Interviewer: The target is a flavodoxin-like domain-containing protein from Candidatus Kryptonia.

Target sequence: MKILLAYFSFTGNTEKVSKLILKCLQESGINCDIFKIEPILKLKYLPWLFLSFIPGLPFPVKNLKLLNLGNYDAIILGSPKWSLSCPPVTYFIRFLKSERLKAKSSLRIFLFITYGGFGEDSYIQKLKKNLEECGFNVPIASKFKRSEIKDGKAIEGINKFCSEILLSLSPSHPNISKS

Starting nanobody sequence: QVQLVESGGGLVQAGGSLRLSCAVSGRITKNNVLGWFRQAPGKEREFVATILVIAGGTLYADSVKGRFTISRDTAKNMVFLQMNSLKIEDTALYYCAVIQLQNWLNGRLNGPDNYWGQGTQVTVSS

A model of the two together, with the target as the first chain:
């Protein structure tokens, strides 16, 4: 069992959630690689804001050639919720689509977003649908409010998300008729 | 070293409710999966509901999702299954189990350090 934890974080909230997930996976004895989605250029707040209003706009990401999707049984993908899209995450999803044939047929993607305002339900459903249209199975998608990440109220929900991922990775019908 | 005793089964009309209990004697560790399984006559044992001890996340079979709830009382070392809106298809022998997470992830329900109860019968009539 090997999991890829991939995330983009601008203000640190998505990174904080990712670190808590990593801790949960490590305490559970799960082998996990981390891929921080890093744009090729570091843009400030306003340029990112303007680009986030262009639907489906990708922004190039470093080091994607280092990833081999065939190594993983699951991907946990973390993104901030921005206006219409998060361009580095859009680019990463296009990379996943382009490499789909190298992935295991059993590969599952677990999705989370971090959000501050409203519209989070629509946003995460669009991301989930995008991944599903690329041919990926997305069994669990979760949302974490940034204020609750900052004050620690999200910790219980983040740990439950990790637990649900781990439980779901078992075969649906284990053979228990053989003694 | 770990023993499991189920209770709370019985006869109930369709649409009714039952609460199953599982008393666990022995140690439960953070990397244990606690769960309920069921076996109808002539069928294979199937997964119903599980809870992971370390972080409390749950997973349900699609056939029971929204109707059944797994929970635990850590102080009393007990696991529960609340069954609502029961259907005739829910008729089965219900087993409680303590499963090592690595065995769960590999589909090895009869693996080392897994423990099973004797089962409690649930019968749903029309």
């Amino acid at each position: 069992m090997k999991i890829l934890l991939a995330y983009f974080s601008f203000t640190g909230n998505t990174e904080k959630v990712s670190k808590l997930i990593l801790k949960c996976l490590q305490e559970s004895g799960i082998n996990c690689d981390i891929f921080k989605i890093e744009p090729i250029l570091k843009l400030k707040y306003l340029p990112w804001l303007f680009l986030s209003f262009i639907p489906g706009l990708p922004f190039p990401v470093k080091n994607l050639k280092l990833l081999n999707l065939g190594n993983y049984d699951a991907i946990i993908l973390g993104s901030p919720k921005w206006s219409l899209s998060c361009p580095p995450v859009t680019y990463f999803i296009r990379f996943l689509k382009s490499e789909r044939l190298k992935a295991k047929s059993s590969l599952r993607i677990f999705l989370f977003i971090t959000y501050g305002g409203f519209g989070e339900d629509s946003y995460i459903q669009k991301l989930k649908k995008n991944l599903e249209e690329c041919g990926f199975n997305v069994p669990i998608a979760s949302k974490f409010k940034r204020s609750e990440i900052k004050d620690g109220k999200a910790i219980e929900g983040i740990n439950k998300f990790c637990s649900e991922i781990l439980l779901s990775l078992s075969p649906s019908h284990p053979n228990i008729s053989k003694s | 070293q770990v023993q499991l005793v189920e209770s709370g089964g019985g006869l109930v009309q369709a649409g009714g409710s039952l609460r199953l209990s599982c008393a666990v004697s022995g140690r439960i560790t953070k990397n244990n999966v606690l769960g309920w399984f069921r076996q109808a006559p002539g069928k294979e044992r199937e997964f119903v509901a599980t809870i992971l001890v370390i972080a409390g996340g749950t997973l349900y079979a699609d056939s029971v999702k929204g109707r059944f709830t797994i929970s635990r009382d850590t102080a009393k070392n007990m696991v529960f299954l609340q069954m609502n809106s029961l259907k005739i298809e829910d008729t089965a022998l219900y087993y409680c189990a303590v499963i090592q997470l690595q065995n769960w992830l590999n589909g090895r329900l009869n693996g080392p350090d897994n423990y099973w109860g004797q089962g409690t019968q649930v019968t749903v009539s029309s």

Designer: Every binding verdict here is a prediction from a modeled interface, so structures and outcomes alike are computed rather than measured.

Interviewer: Take L101->F + L105->E + N106->R in the binder's CDR3, numbering sequentially along each chain. The leucines rest on target S28 and L169 respectively, and the asparagine grazes P171. What's the binding verdict?

Designer: Unfavorable: much weaker predicted binding, with no reliable pose. Placing a charge against the target's nonpolar L169 may be costly, but the three effects can't be separated. The starting sequence remains the working design.

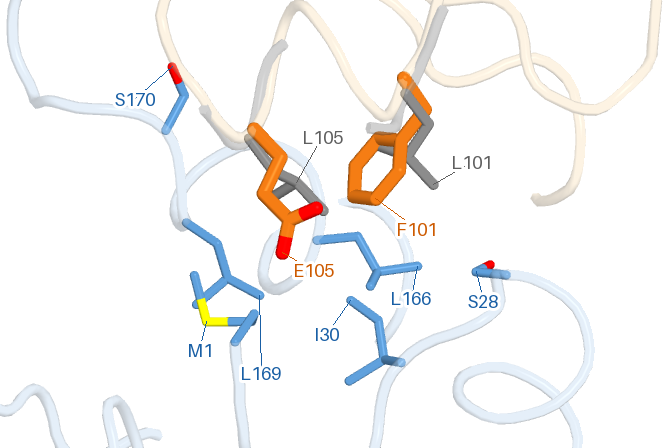
L105->E and L101->F near target S28, I30 and L169, with old side chains gray, new ones orange and target residues blue. In every panel, a dashed line is a polar contact in that particular model; the discussion ignores those that don't recur across predictions.

Interviewer: In K30->D + G56->N + L59->H, the lysine skims target E27, the glycine skims S163, and the leucine lies against L167 and S168. Is binding increased, decreased or unchanged?

Designer: Decreased, in the prediction. The binder shifts, its H59 meeting target S170 and hydrogen-bonding to the P171 backbone, while the other two new residues find no lasting partner. Losing leucine's nonpolar contact may contribute, as may an acid near target E27.

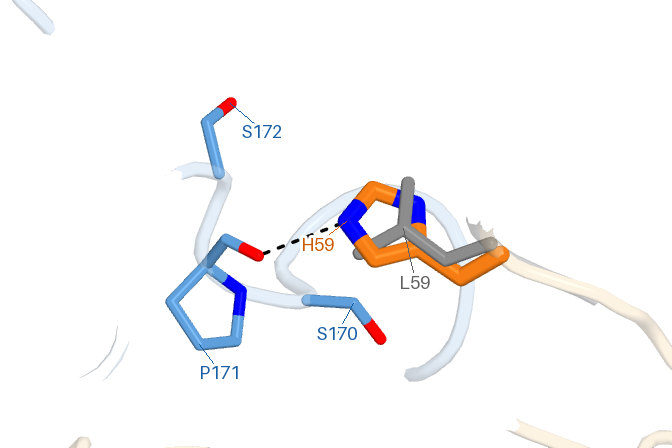
L59->H near target S170 and P171, with the old binder laid onto the new pose.

Interviewer: Is L101->M alone, replacing the leucine on target S28, expected to enhance or reduce affinity?

Designer: Expected to reduce it greatly. Methionine settles against target L166 instead. Both side chains are nonpolar, so leucine's branched shape may be what suits this spot.

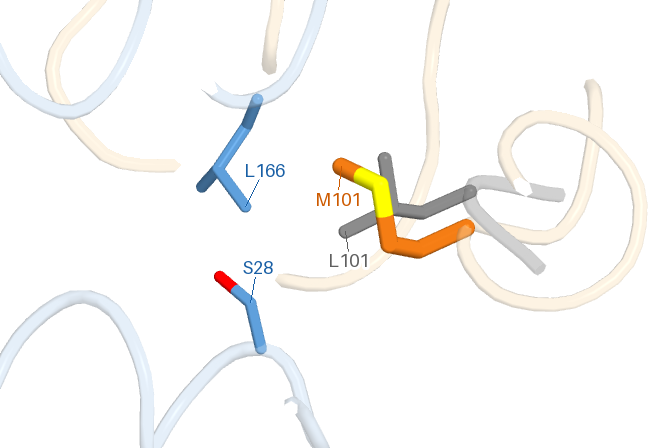
L101->M with target S28 and L166.

Interviewer: Consider A55->T + W104->N + G107->I. The alanine touches target N159, the tryptophan both contacts and hydrogen-bonds to L167 and S170, and the glycine brushes S170 and P171. What's the verdict?

Designer: Unfavorable: far weaker predicted binding, without a dependable pose. Asparagine probably cannot replace tryptophan's broad ring surface, though the other replacements could also hurt.

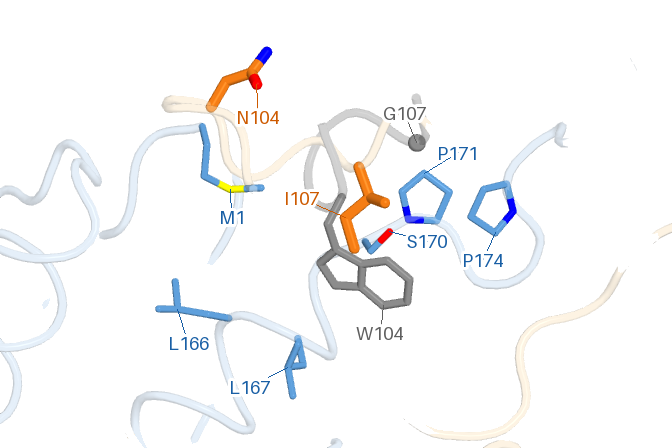
W104->N and G107->I near target L167, S170 and P171, with the variant laid onto the earlier pose.

Interviewer: Binder G57 hydrogen-bonds through its backbone to target S163. How would you classify the effect of G57->A?

Designer: Predicted binding is sharply decreased. Alanine touches target S163 and E164 but loses that bond, and new bonds from binder I54 and Q102 don't compensate. Perhaps even a methyl group disturbs the loop's close approach to the helix.

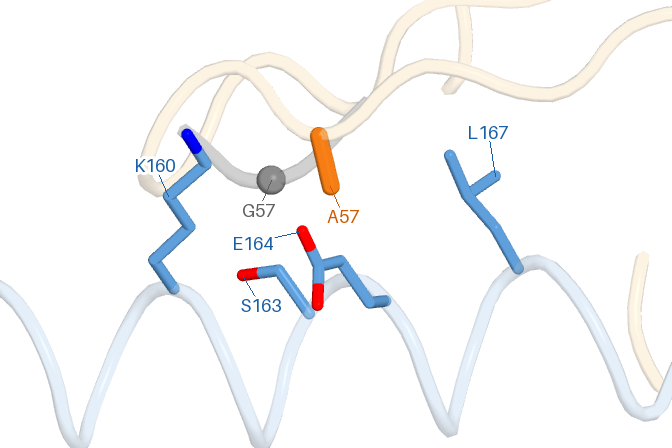
G57->A with target S163 and E164.

Interviewer: In N31->Y + L52->M + A55->G, the asparagine grazes target E27 and S28, the leucine covers S163, L166 and L167, and the alanine meets N159. Enhancing or reducing?

Designer: Expected to be enhancing, and this becomes the working design. Tyrosine lies against target E27 and S28 and hydrogen-bonds to the E27 backbone, while binder K30 gains a salt bridge to E27. Methionine keeps leucine's partners, and glycine makes only glancing contact. Fuller coverage around target E27 may explain the gain, though no replacement is isolated.

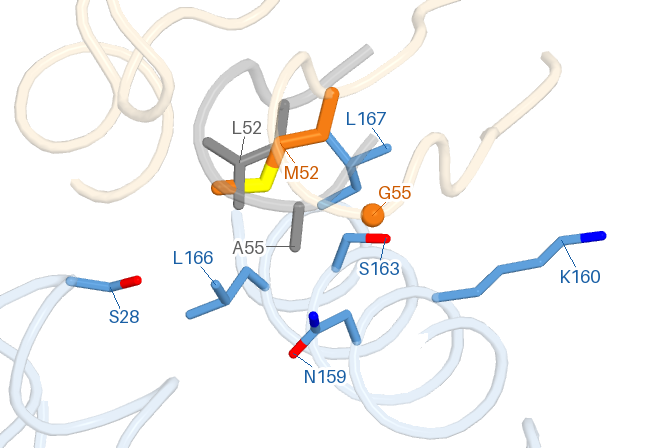
L52->M and A55->G near target N159, S163, L166 and L167.

Interviewer: What's the verdict on M52->L, reverting the methionine that sits on target S163, L166 and L167?

Designer: Favorable: stronger predicted binding, so it is carried forward. Leucine touches the same three residues. Binder I54 gains a backbone hydrogen bond to target S163, while binder K30 loses its salt bridge. The less flexible leucine probably fits this helix face better, which suggests the previous gain came from position 31, position 55 or both.

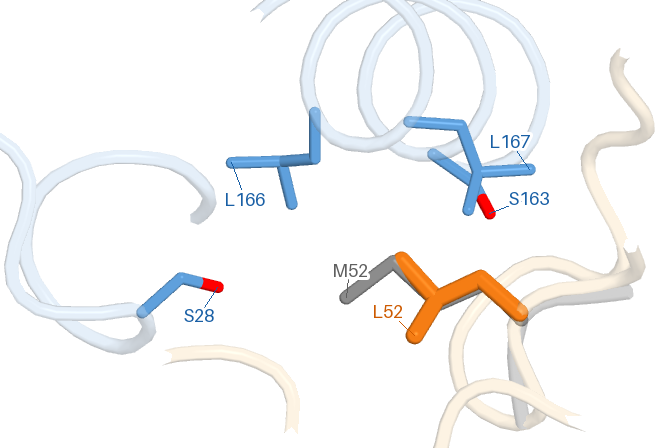
M52->L with target S163, L166 and L167.

Interviewer: Binder T50 only brushes target L167. Does T50->Y increase binding, decrease it or leave it unchanged?

Designer: It greatly decreases predicted binding, and no trustworthy pose emerges. There may be no room for an aromatic ring so near target L167.

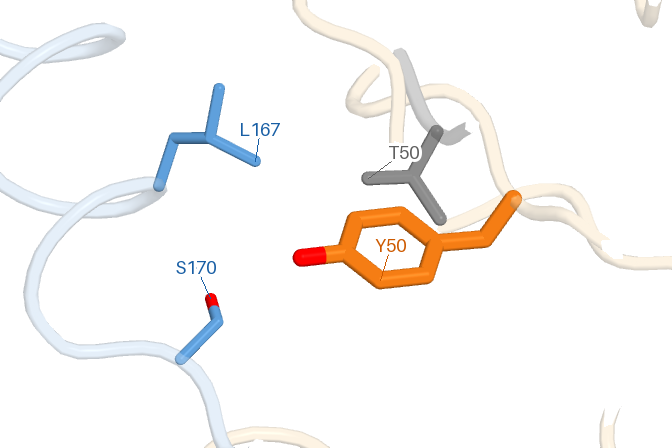
T50->Y with target L167 and S170.

Interviewer: L52->M + L59->I replaces one leucine on target S163, L166 and L167, and another on L167 and S168. Enhancing or reducing?

Designer: Expected to be reducing. Methionine keeps the same partners, isoleucine touches target L167 and I176, and binder I54 loses its backbone bond to target S163. That fits the preference for leucine at 52, leaving isoleucine's share uncertain.

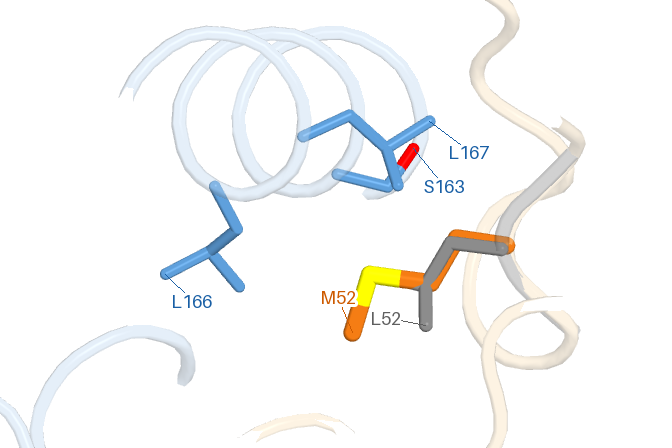
L52->M with target S163, L166 and L167.

Interviewer: In G56->P + L59->I + R108->K, the glycine skims target K160 and S163, the leucine contacts L167 and S168, and the arginine has no regular partner. Your verdict?

Designer: Unfavorable: much weaker predicted binding. Isoleucine retains target L167, while proline and lysine make no lasting contact. The pose shifts, taking binder V33 off target L167. Proline may restrict a loop shape that glycine allows, though its effect isn't isolated.

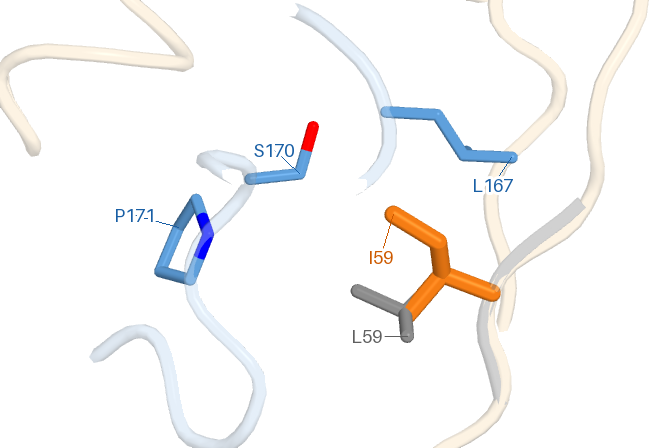
L59->I near target L167, S170 and P171, with the old binder laid onto the new pose.

Interviewer: Classify L52->Y + T58->R + L59->E. Between them, the leucines cover target S163 and L166 through S168, while the threonine grazes E164 and L167.

Designer: Predicted binding is greatly decreased, with no convincing pose. A bulky ring and two charges probably suit the nonpolar patch around target L167 poorly.

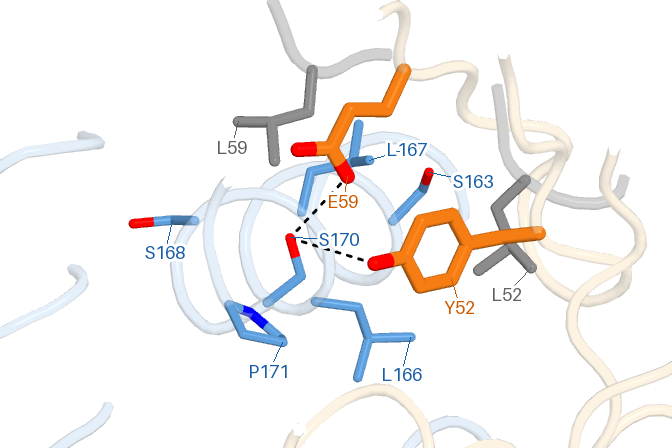
L52->Y and L59->E near target S163, L166, L167 and S168.

Interviewer: L59->A + L105->A replaces the leucine on target L167 and S168 and the one on L169. Enhancing or reducing?

Designer: Expected to be strongly reducing, and the binder can't be placed reliably. No charge or bulk is added, so lost nonpolar surface at one or both positions is the likely cause.

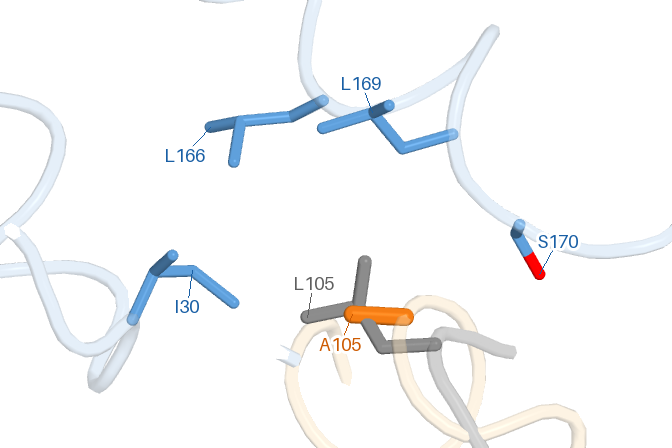
L105->A with target I30, L166 and L169.

Interviewer: Binder L109 leans on target P174 and I176. What's the verdict on L109->G?

Designer: Indifferent: no real change in predicted binding, and the working design keeps leucine. Glycine merely skims target N175 and I176, so this side chain's contact with the target's tail seems to add little.

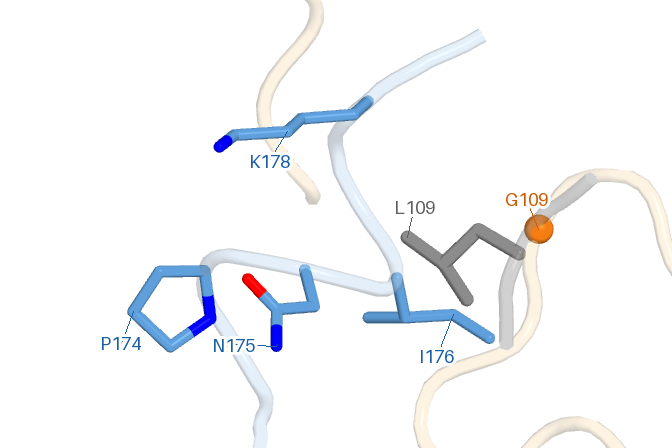
L109->G with target P174, N175 and I176.

Interviewer: G57->S + L109->V replaces the glycine bonded to target S163 and that same leucine on P174 and I176. Increased, decreased or unchanged?

Designer: Greatly decreased, by prediction. Serine keeps the backbone bond, adds hydrogen bonds to target S163 and E164, and touches L167. Valine retains target I176, while binder V33 loses target L167. The added bonds don't explain the result, but as with alanine, a side chain at 57 may disturb the surrounding fit.

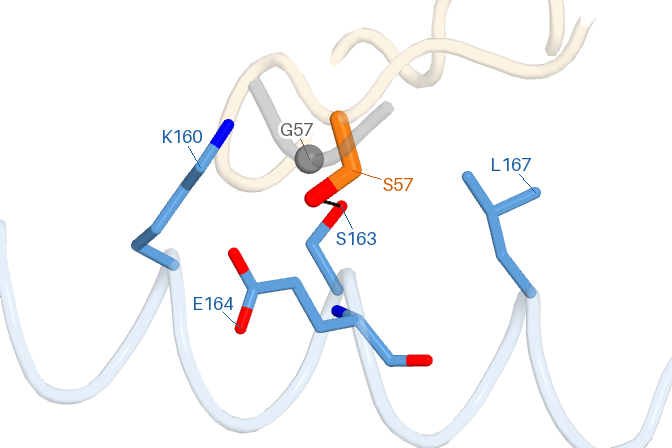
G57->S with target S163, E164 and L167.

Interviewer: In Y31->R + I54->L, the tyrosine rests on target E27 and S28 and bonds to the E27 backbone, while the isoleucine's backbone bonds to S163. Enhancing or reducing?

Designer: Expected to be enhancing, and both join the working design. Both hydrogen bonds persist, arginine touches target S28, and leucine now reaches C24, E27 and S28. Leucine's shape may fit that helix better, and arginine's charge may suit the acidic E27, but neither can take sole credit.

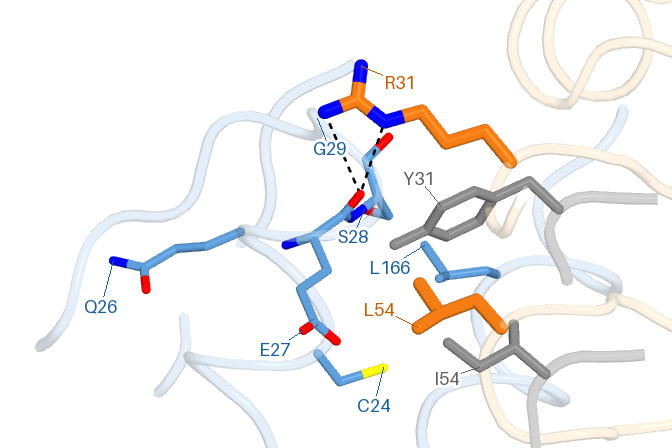
Y31->R and I54->L near target C24, E27 and S28.

Interviewer: In V33->I + L52->A + N106->F, the valine touches target L167, the leucine covers S163, L166 and L167, and the asparagine brushes P171. What's the verdict?

Designer: Unfavorable: weaker predicted binding. Isoleucine and alanine each touch only target L167, and phenylalanine just grazes M1 and P171. Binder L54 also loses target E27, S28 and its bond to S163. Shrinking position 52 plausibly removes support for the loop.

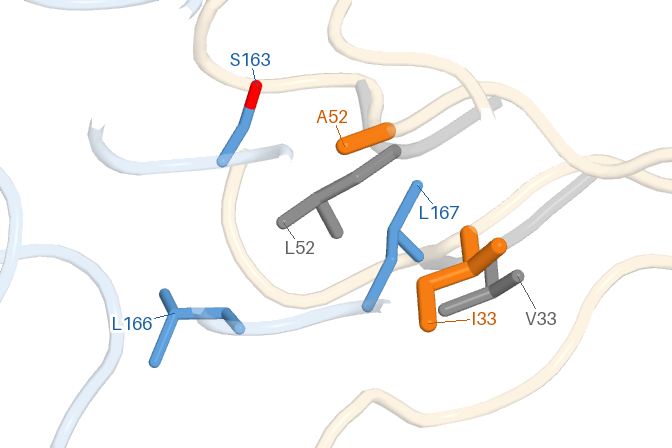
L52->A and V33->I near target S163, L166 and L167.

Interviewer: How would you classify L101->E, replacing the leucine against target S28?

Designer: Predicted binding is decreased, so leucine stays. Glutamate hydrogen-bonds to target S28, but binder L54 loses target C24 and E27. The new bond may not repay the cost of taking a charge out of water near the acidic E27.

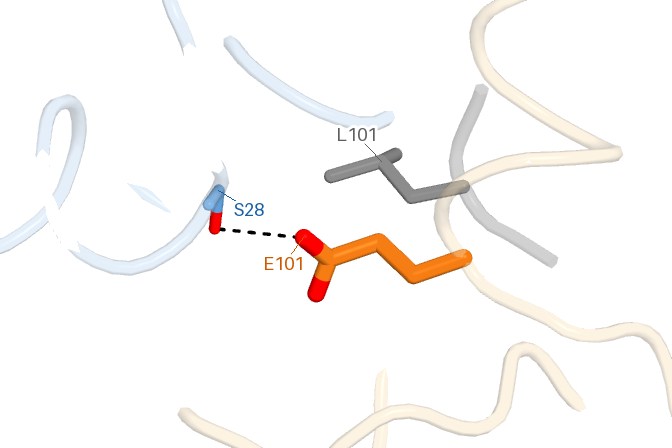
L101->E with target S28.

Interviewer: Which design is best overall?

Designer: The one carrying N31->R + I54->L + A55->G relative to the start. It has a confidently modeled interface and far stronger predicted binding.

Its sequence: QVQLVESGGGLVQAGGSLRLSCAVSGRITKRNVLGWFRQAPGKEREFVATILVLGGGTLYADSVKGRFTISRDTAKNMVFLQMNSLKIEDTALYYCAVIQLQNWLNGRLNGPDNYWGQGTQVTVSS

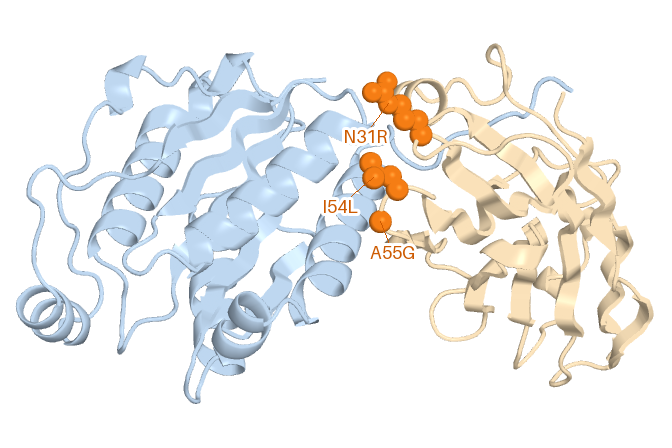
The whole final complex, with the target pale blue, the binder pale orange and side chains that differ from the start as orange spheres.

Interviewer: What does this target want from a binder?

Designer: The predictions favor nonpolar cover for the target helix carrying L166, L167 and L169, supplied by binder V33, L52, L59, W104 and L105. Leucine is specifically preferred over methionine at 52, while evidence for the others comes from combined replacements. Binder L54 and G57 add backbone hydrogen bonds to target S163, and glycine at 57 fares better than either alternative.

Around target E27 and S28, they favor binder R31 and L54 together, with leucine kept at 101. Binder K30 forms a salt bridge there in the final model, though it comes and goes between variants. Binder L109 appears dispensable.

They argue against a large ring at 50, a side chain at 57, and shrinking or charging the central leucines. Extra hydrogen bonds don't ensure better predicted binding when the surrounding fit suffers.